Shaping a minibinder against a DUF3828 protein

A tryptophan, the bulkiest of the amino acids, sat on a strand at the binding site of our target, a DUF3828 domain-containing protein from Mesorhizobium. The rest of the site mixed loops and helices, bearing both greasy and charged side chains.

Target sequence: MLKTRLSVAAVLFAVACPAWAEPDVGDVSNRFCELQTADDMAGLRELMTADLRAIVEDAEERNAAVADASGHDSAPLAAGIPYRGVVDRPASCLASKVSPAANVTIVDIAYYSEKGERWTDRLVLKPETGEMRVDDILFASFPTDTYQAGLRRVLADTFDQ

Starting binder, 63 residues: MEEEYITFNGHEFLLEKYYNPKTNTIRVYVYIPHDGLKHLLGVFVMDADLDAEEQVKKKLAKQ

Predicted starting complex, target first:
Amino acid sequence: MLKTRLSVAAVLFAVACPAWAEPDVGDVSNRFCELQTADDMAGLRELMTADLRAIVEDAEERNAAVADASGHDSAPLAAGIPYRGVVDRPASCLASKVSPAANVTIVDIAYYSEKGERWTDRLVLKPETGEMRVDDILFASFPTDTYQAGLRRVLADTFDQ
Amino acid sequence: MEEEYITFNGHEFLLEKYYNPKTNTIRVYVYIPHDGLKHLLGVFVMDADLDAEEQVKKKLAKQ
């Protein structure tokens, strides 16, 4: 019964179809770390939600417009968009503790300098169109309860003037 | 660039201030200095005639 085998093969073909909605927190977090150690900001923007990416790209355009009109040092973010809490390029980056929250997943990111200095950001992940995407980068916790630094907050505070 | 250390709610912050004479404004990077690193909290642009410490404390107290 060769036609019965063809039906089984068609079932195997359907099972082999890639799952287009298989975002992995680990995969996005590891890719984030690869891009951070490579200092690849274009790559980091490609991991973002559409909303965050639009905010970042608008900030870059506005920053460049001021630099073109008034000189580089006059741009509100003359040091560039802050993709991490410490400007220094990390020698290594590790994703660690994963903490689910209401509508997001929080991933602790540990960075290490060449000298072994350590600092932490928190990656805010959201599902978007079947993929896990970066919706914010929160910088290290600081002593005041009234201010949470992060990529969205810095851009809002800088350009909301 | 001018540096200023301030205290707010019992914690130390570092302000790095960049003056723009064309607009009479200062751009203030606010950090927490910790273990030889500077942890960014925010970047604020303000009228240079304002007191940076007061304006930064006001921003840090918000939300």

That tryptophan was Trp119. Each step made substitutions in the binder's parent sequence, the best design so far; the residues they touched belonged to the target. All structures and outcomes here were computed, and none was measured in an assay.

The first step made H11E, L40F and L41F. His11 had rested on Pro143, Leu40 had met Pro82 and hydrogen-bonded to Gly85 backbone to backbone, and Leu41 had grazed Tyr147. With these substitutions, engagement was predicted to be preserved, and the parent sequence stayed. Phe40 additionally reached Phe139 and Val154, while Glu11 and Phe41 met Tyr147. Contacts lost elsewhere, with Ala75, Leu77 and Asp157, may have offset these additions.

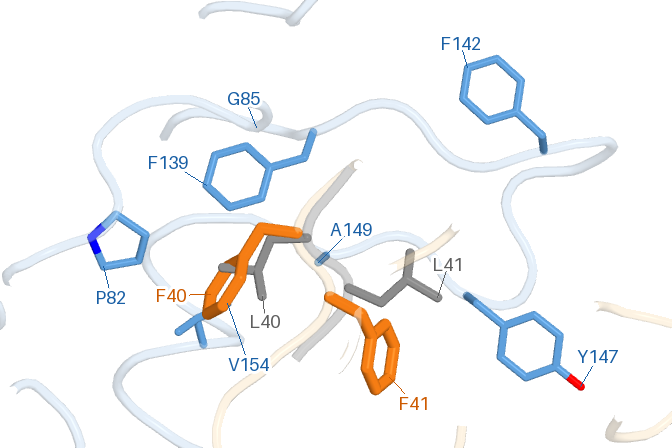
L40F and L41F near target Pro82, Phe139, Tyr147 and Val154, with old side chains gray, new ones orange and target residues blue. Dashes in these pictures mark polar contacts in a single prediction; the text counts only contacts that most of the models share.

Next came I32A, V43D and L60V. Ile32 had lain against Phe142 and Leu60 against Tyr147, while Val43 had touched Leu77 and bonded through its backbone to Thr158. The variant was predicted to bind far more weakly and was dropped. It could not be placed reliably on the target. Shortening two hydrophobic side chains and putting a charge beside Leu77 were both plausible costs.

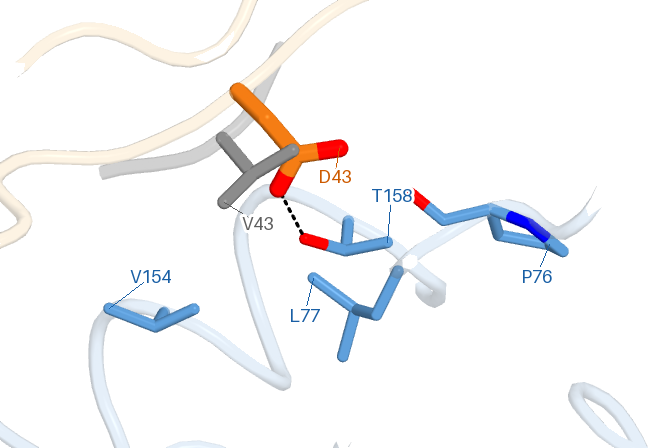
V43D with target Pro76, Leu77, Val154 and Thr158.

G36A, K38Y and V45S changed marginal contacts: Gly36 had brushed Glu117, Lys38 Gly85 and Val86, and Val45 Pro76 and Gln161. Checked in silico, this looked like a downgrade and was set aside. Ala36 and Tyr38 remained marginal, and Ser45 had no stable partner. The binder's Arg27 lost its bond to Asp73, and its Phe44 left Asp157, so the harm may have been indirect.

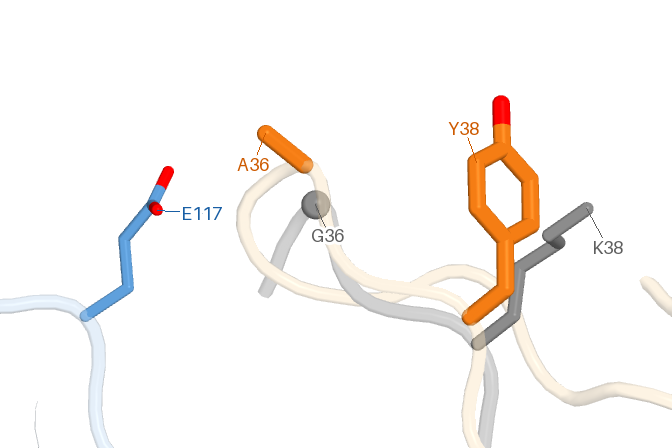
K38Y and G36A with target Glu117.

The following step combined L37F, V45H and L60N. Leu37, on the binder's fourth strand, had nestled against Val86, Glu117 and Trp119; Val45 had skimmed Pro76, and Leu60 had met Tyr147. Engagement faded sharply in the prediction, and the variant was discarded. The binder adopted a different pose, with none of the new residues holding a contact. Perhaps a rigid ring fitted poorly beside Trp119, though any of the three could have contributed.

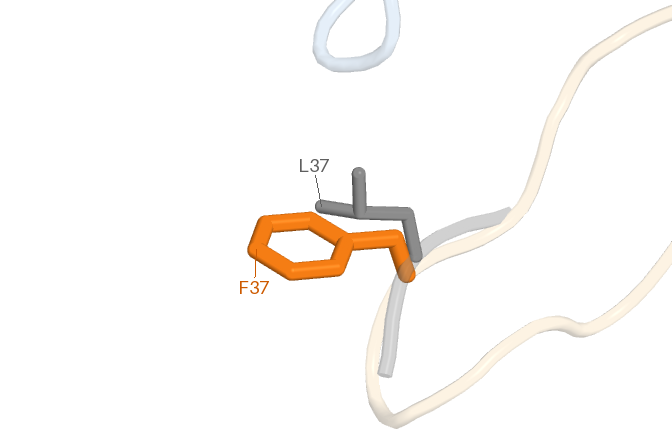
L37F, with the old binder laid onto the new pose and no target residue near enough to draw.

Then came L37R, F44Y and A61V. Leu37 had touched Val86, Glu117 and Trp119, Phe44 had leaned on Asp157, and Ala61 had made no lasting contact. The computed verdict was a gain, and this became the parent sequence. Arg37 kept Val86 and Trp119 and formed salt bridges with Asp88 and Glu117, suiting a patch with both nonpolar and acidic character. Tyr44 stayed on Asp157, Val61 stayed clear, and the binder's His11 and Phe13 reached Tyr147. No single substitution could be credited.

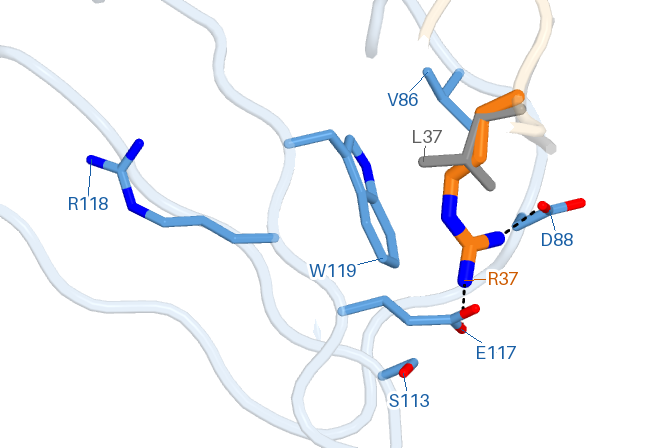
L37R with target Val86, Asp88, Glu117 and Trp119.

R27K, R37E and L60F followed. Arg27, on the third strand, had bonded to the backbone of Asp73 and Ala75 and lain against Pro76. Arg37 had held its salt bridges, and Leu60 had touched Tyr147. Taking these on was predicted to impair engagement severely, so they were rejected. No trustworthy complex emerged. Glutamate probably repelled Asp88 and Glu117, and lysine lacked arginine's broad array of hydrogen-bond donors.

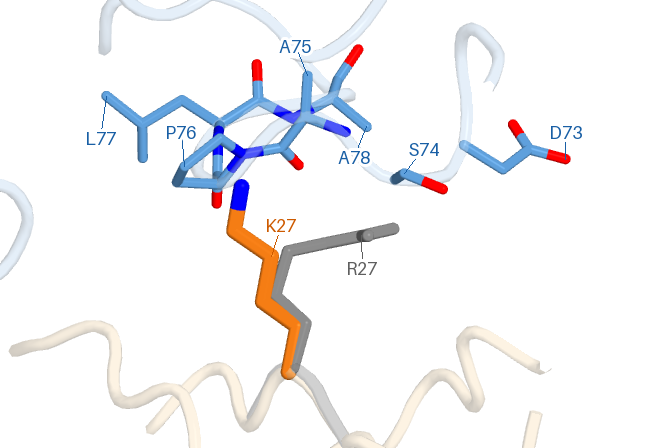
R27K laid onto the earlier pose, with target Asp73, Ala75 and Pro76.

Another step made R27M, L41V and V43S. Arg27 had gripped the backbone of Asp73 and Ala75, Leu41 had touched Tyr147 and Ala149, and Val43 had met Leu77 and Thr158. Modelled binding was weaker, and the parent sequence stood. Met27 rested on Pro76 and Leu77 but could not supply arginine's bonds. Val41 kept only Tyr147, and Ser43 bonded to Thr158 but left Leu77. Both polar anchoring and nonpolar coverage seemed to suffer.

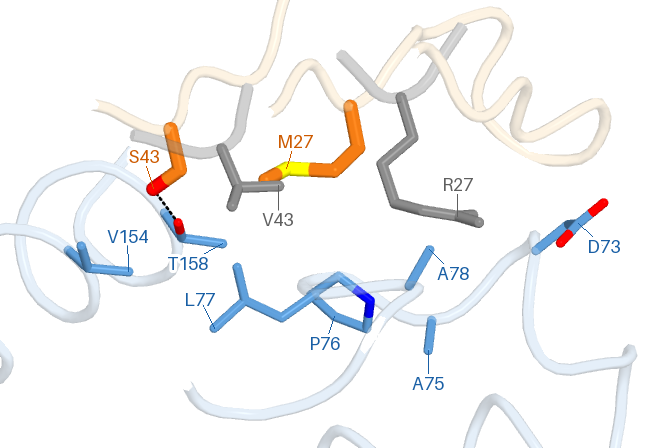
V43S and R27M with target Asp73, Ala75, Leu77 and Thr158.

Y29E, L40F and Y44F came next. Tyr29 had bonded to the backbone of Ala78 and Ala79, Leu40 had contacted Pro82, Gly85, Phe139 and Val154, and Tyr44 had rested on Asp157. This looked like a large downgrade in silico and was not kept. Glu29 merely grazed Ala78, Phe40 traded Phe139 for Leu77, and Phe44 loosened from Asp157. Both phenylalanines had been tolerated earlier, making the loss of Tyr29 the leading suspect.

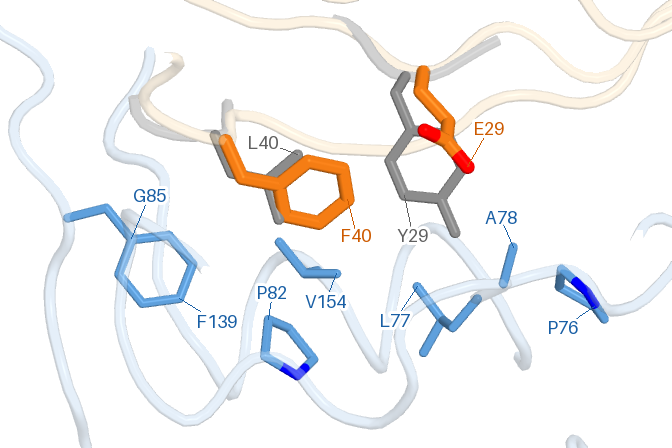
L40F and Y29E with target Leu77, Ala78, Pro82 and Phe139.

The next step joined I32T, H34Y and L40F. Ile32 had covered Ser141 and Phe142, His34 had shared Phe142, and Leu40 had sat among Pro82, Phe139 and Val154. Predicted engagement faded, leaving the parent sequence in place. Thr32 kept only Phe142, while Tyr34 and Phe40 retained their predecessors' partners. A smaller, more polar residue at 32 may have covered the target's ring less well.

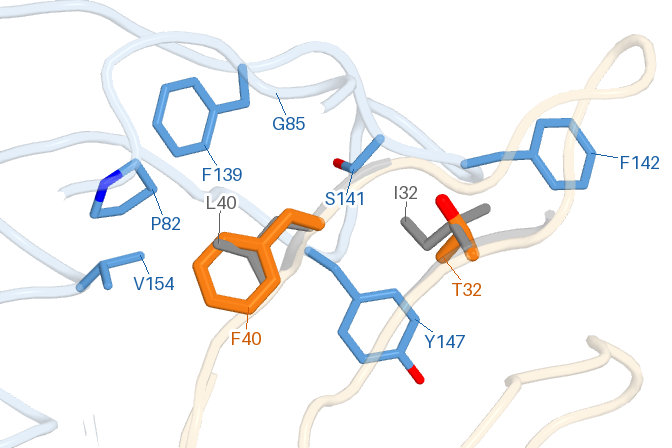
L40F and I32T with target Pro82, Phe139, Ser141 and Phe142.

R27Q, Y44H and V45S were then tried. Arg27 had bonded to Asp73 and Ala75, Tyr44 had lain on Asp157, and Val45 had touched Pro76. The predicted verdict was a loss, and none was retained. Gln27 bonded instead to the backbone of Pro76 and Ala78, His44 only skimmed Asp157, and Ser45 lost contact. The relocated bonds apparently did not make up for what was surrendered.

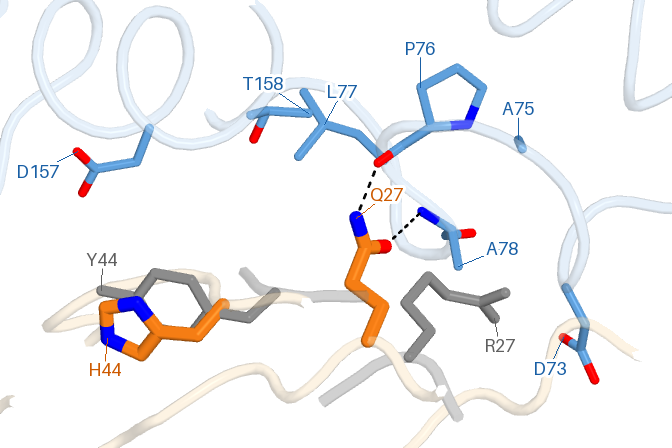
R27Q and Y44H with target Asp73, Pro76, Ala78 and Asp157.

F8Y, F13W and R27M followed. Phe8 had brushed Tyr147, Phe13 had pressed against it, and Arg27 had bonded to Asp73 and Ala75. With these changes, engagement was expected to be greatly impaired, and they were abandoned. Neither enlarged ring held a contact, Met27 again offered only nonpolar contact, and the binder's His11 lost Pro143 and Tyr147. Extra bulk may have disturbed the face that the binder presented to Tyr147.

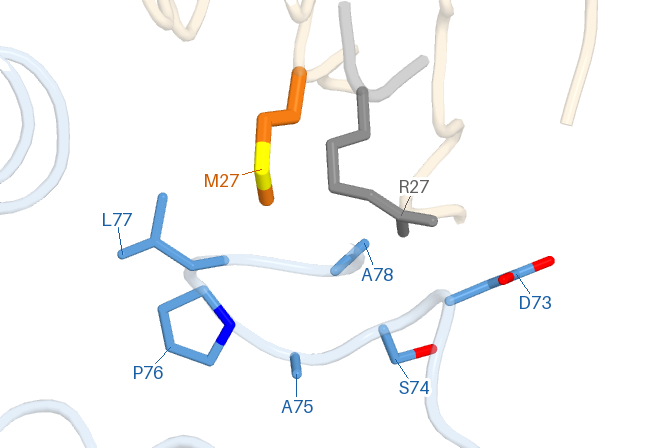
R27M with target Asp73, Ala75, Pro76 and Leu77.

F8S, F13V and K22A replaced the two rings near Tyr147 and a loop lysine that had bonded to the backbone of Ser70. This binder was predicted to bind more weakly and was dropped. Ser8 made hydrogen bonds to Tyr147, but Val13 and Ala22 found no partner, and the binder's His11 left Tyr147. With both a larger and a smaller residue losing contact at 13, phenylalanine seemed well sized there.

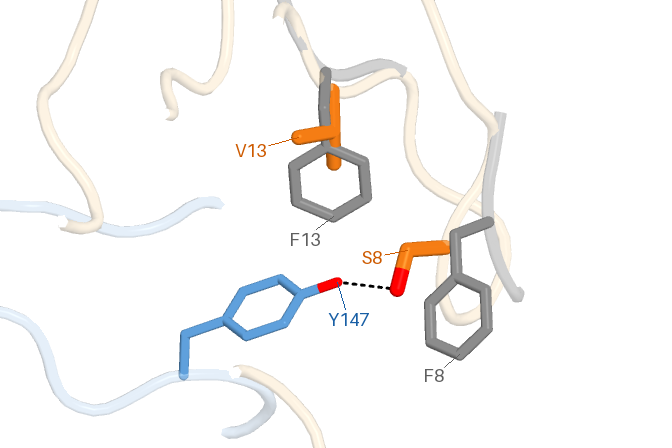
F8S and F13V with target Tyr147.

R37L, G42A and V43I all lay on the fourth strand. Arg37 had paired with Asp88 and Glu117, Gly42 had grazed Val154, and Val43 had touched Leu77 and bonded to Thr158. In silico this looked like an upgrade, and it became the parent sequence. Leu37 again met Val86, Glu117 and Trp119, so the salt bridges appeared dispensable. Ala42 brushed Val154 and Asp157, while Ile43 kept the backbone bond and settled against Val154 and Thr158. Fuller nonpolar contact with that helix plausibly helped, although no substitution was tested alone.

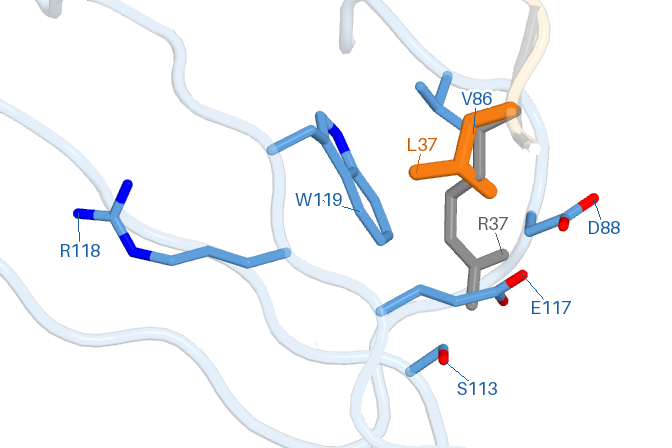
R37L with target Val86, Asp88, Glu117 and Trp119.

Next were F8D, I32V and L40F. Phe8 had skimmed Tyr147, Ile32 had spanned Phe142 and Pro143, and Leu40 had met Pro82, Gly85 and Val154. Modelled engagement faded steeply, and the parent sequence was kept. Asp8 bonded to Tyr147 and Phe40 added Phe139, while Val32 lost Pro143. These modest shifts did not explain so large a drop.

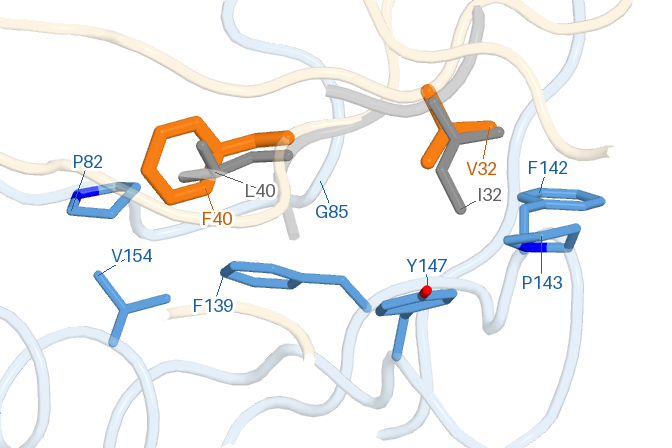
L40F and I32V with target Pro82, Phe139, Phe142 and Pro143.

K22N, L37N and Y44K altered residues that had rested, respectively, on Ser70, on Val86, Glu117 and Trp119, and on Asp157. The computed verdict was a heavy loss, and the variant was rejected. Asn37 kept only Val86, and neither Asn22 nor Lys44 held a contact. Asparagine probably lacked the nonpolar surface that leucine and arginine had offered Trp119, and lysine formed no salt bridge with Asp157 despite its opposite charge.

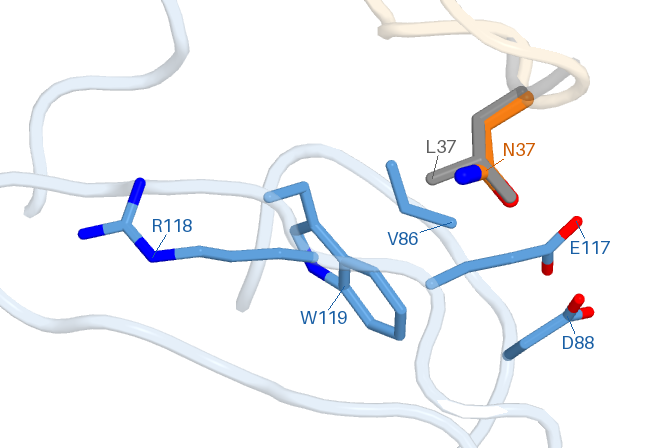
L37N with target Val86, Glu117 and Trp119.

Then came F8Y, A42S and Y44N. Phe8 had lightly touched Tyr147, Ala42 had brushed Val154 and Asp157, and Tyr44 had leaned on Asp157. Engagement was predicted to be badly impaired, and these were not adopted. No dependable placement was found. Losing the ring at 44 and adding a hydroxyl beside Val154 might both have weakened contact with the target's helix.

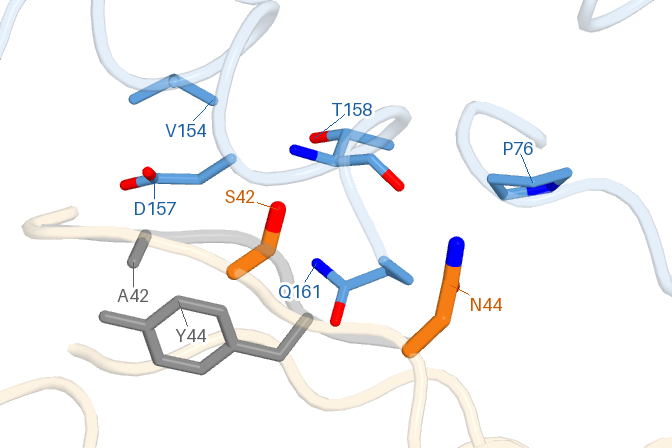
A42S and Y44N laid onto the earlier pose, with target Val154, Asp157 and Thr158.

F8P, N20S and L40P each changed a strand residue. Phe8 had grazed Tyr147, Asn20 had touched Ser74, and Leu40 had met Pro82 and Val154 while bonding to Gly85. Predicted binding was far weaker, so the parent sequence remained. The complex could not be modelled with confidence. Proline lacks a backbone amide hydrogen and fits strands poorly, so it may have disrupted both the binder's sheet and the pairing with Gly85.

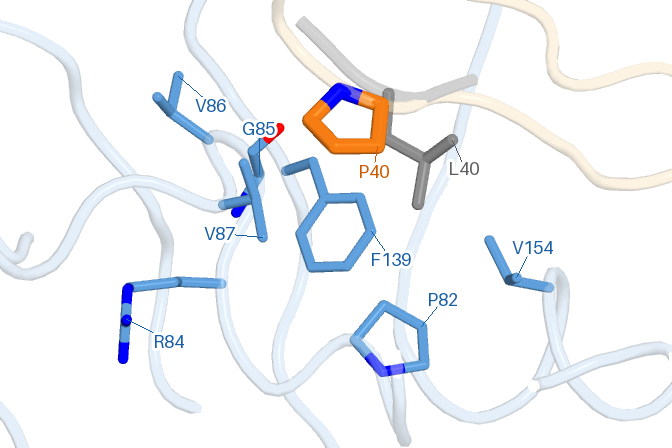
L40P laid onto the earlier pose, with target Pro82, Gly85 and Val154.

The best design overall was therefore the one made by R37L, G42A and V43I. It differed from the start by G42A, V43I, F44Y and A61V, and was predicted to bind far better, through a confidently modelled interface.

Final binder: MEEEYITFNGHEFLLEKYYNPKTNTIRVYVYIPHDGLKHLLAIYVMDADLDAEEQVKKKLVKQ

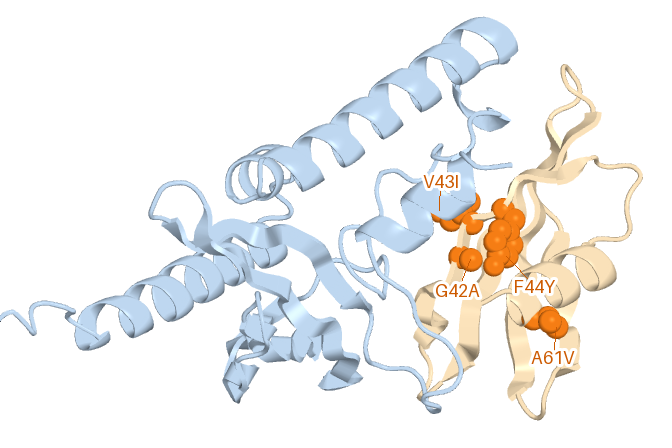
The whole final complex, with the target pale blue, the binder pale orange and side chains differing from the start as orange spheres.

The predictions favored a binder whose strands carried most of the interface, though these preferences were inferred from grouped substitutions. On the third strand, they favored Arg27 and Tyr29 for hydrogen bonds to the target's loop backbone, and Ile32 to cover the target's Phe142 and Pro143. On the fourth, they favored leucine or arginine at 37 against the target's Trp119, Leu40 pairing with its Gly85, and Ile43 and Tyr44 along the helix bearing its Val154, Asp157 and Thr158. The binder's Phe13 and Leu60 supplied nonpolar contact with the target's Tyr147.

The predictions disfavored replacing the binder's Arg27, shrinking its Ile32, putting polar residues at 43 or 45, glutamate, asparagine or phenylalanine at 37, and proline in its strands. Phenylalanine at 40 reached more of the target but never appeared in an improved design. What this target seemed to want was well-fitted nonpolar side chains, anchored by hydrogen bonds to its backbone.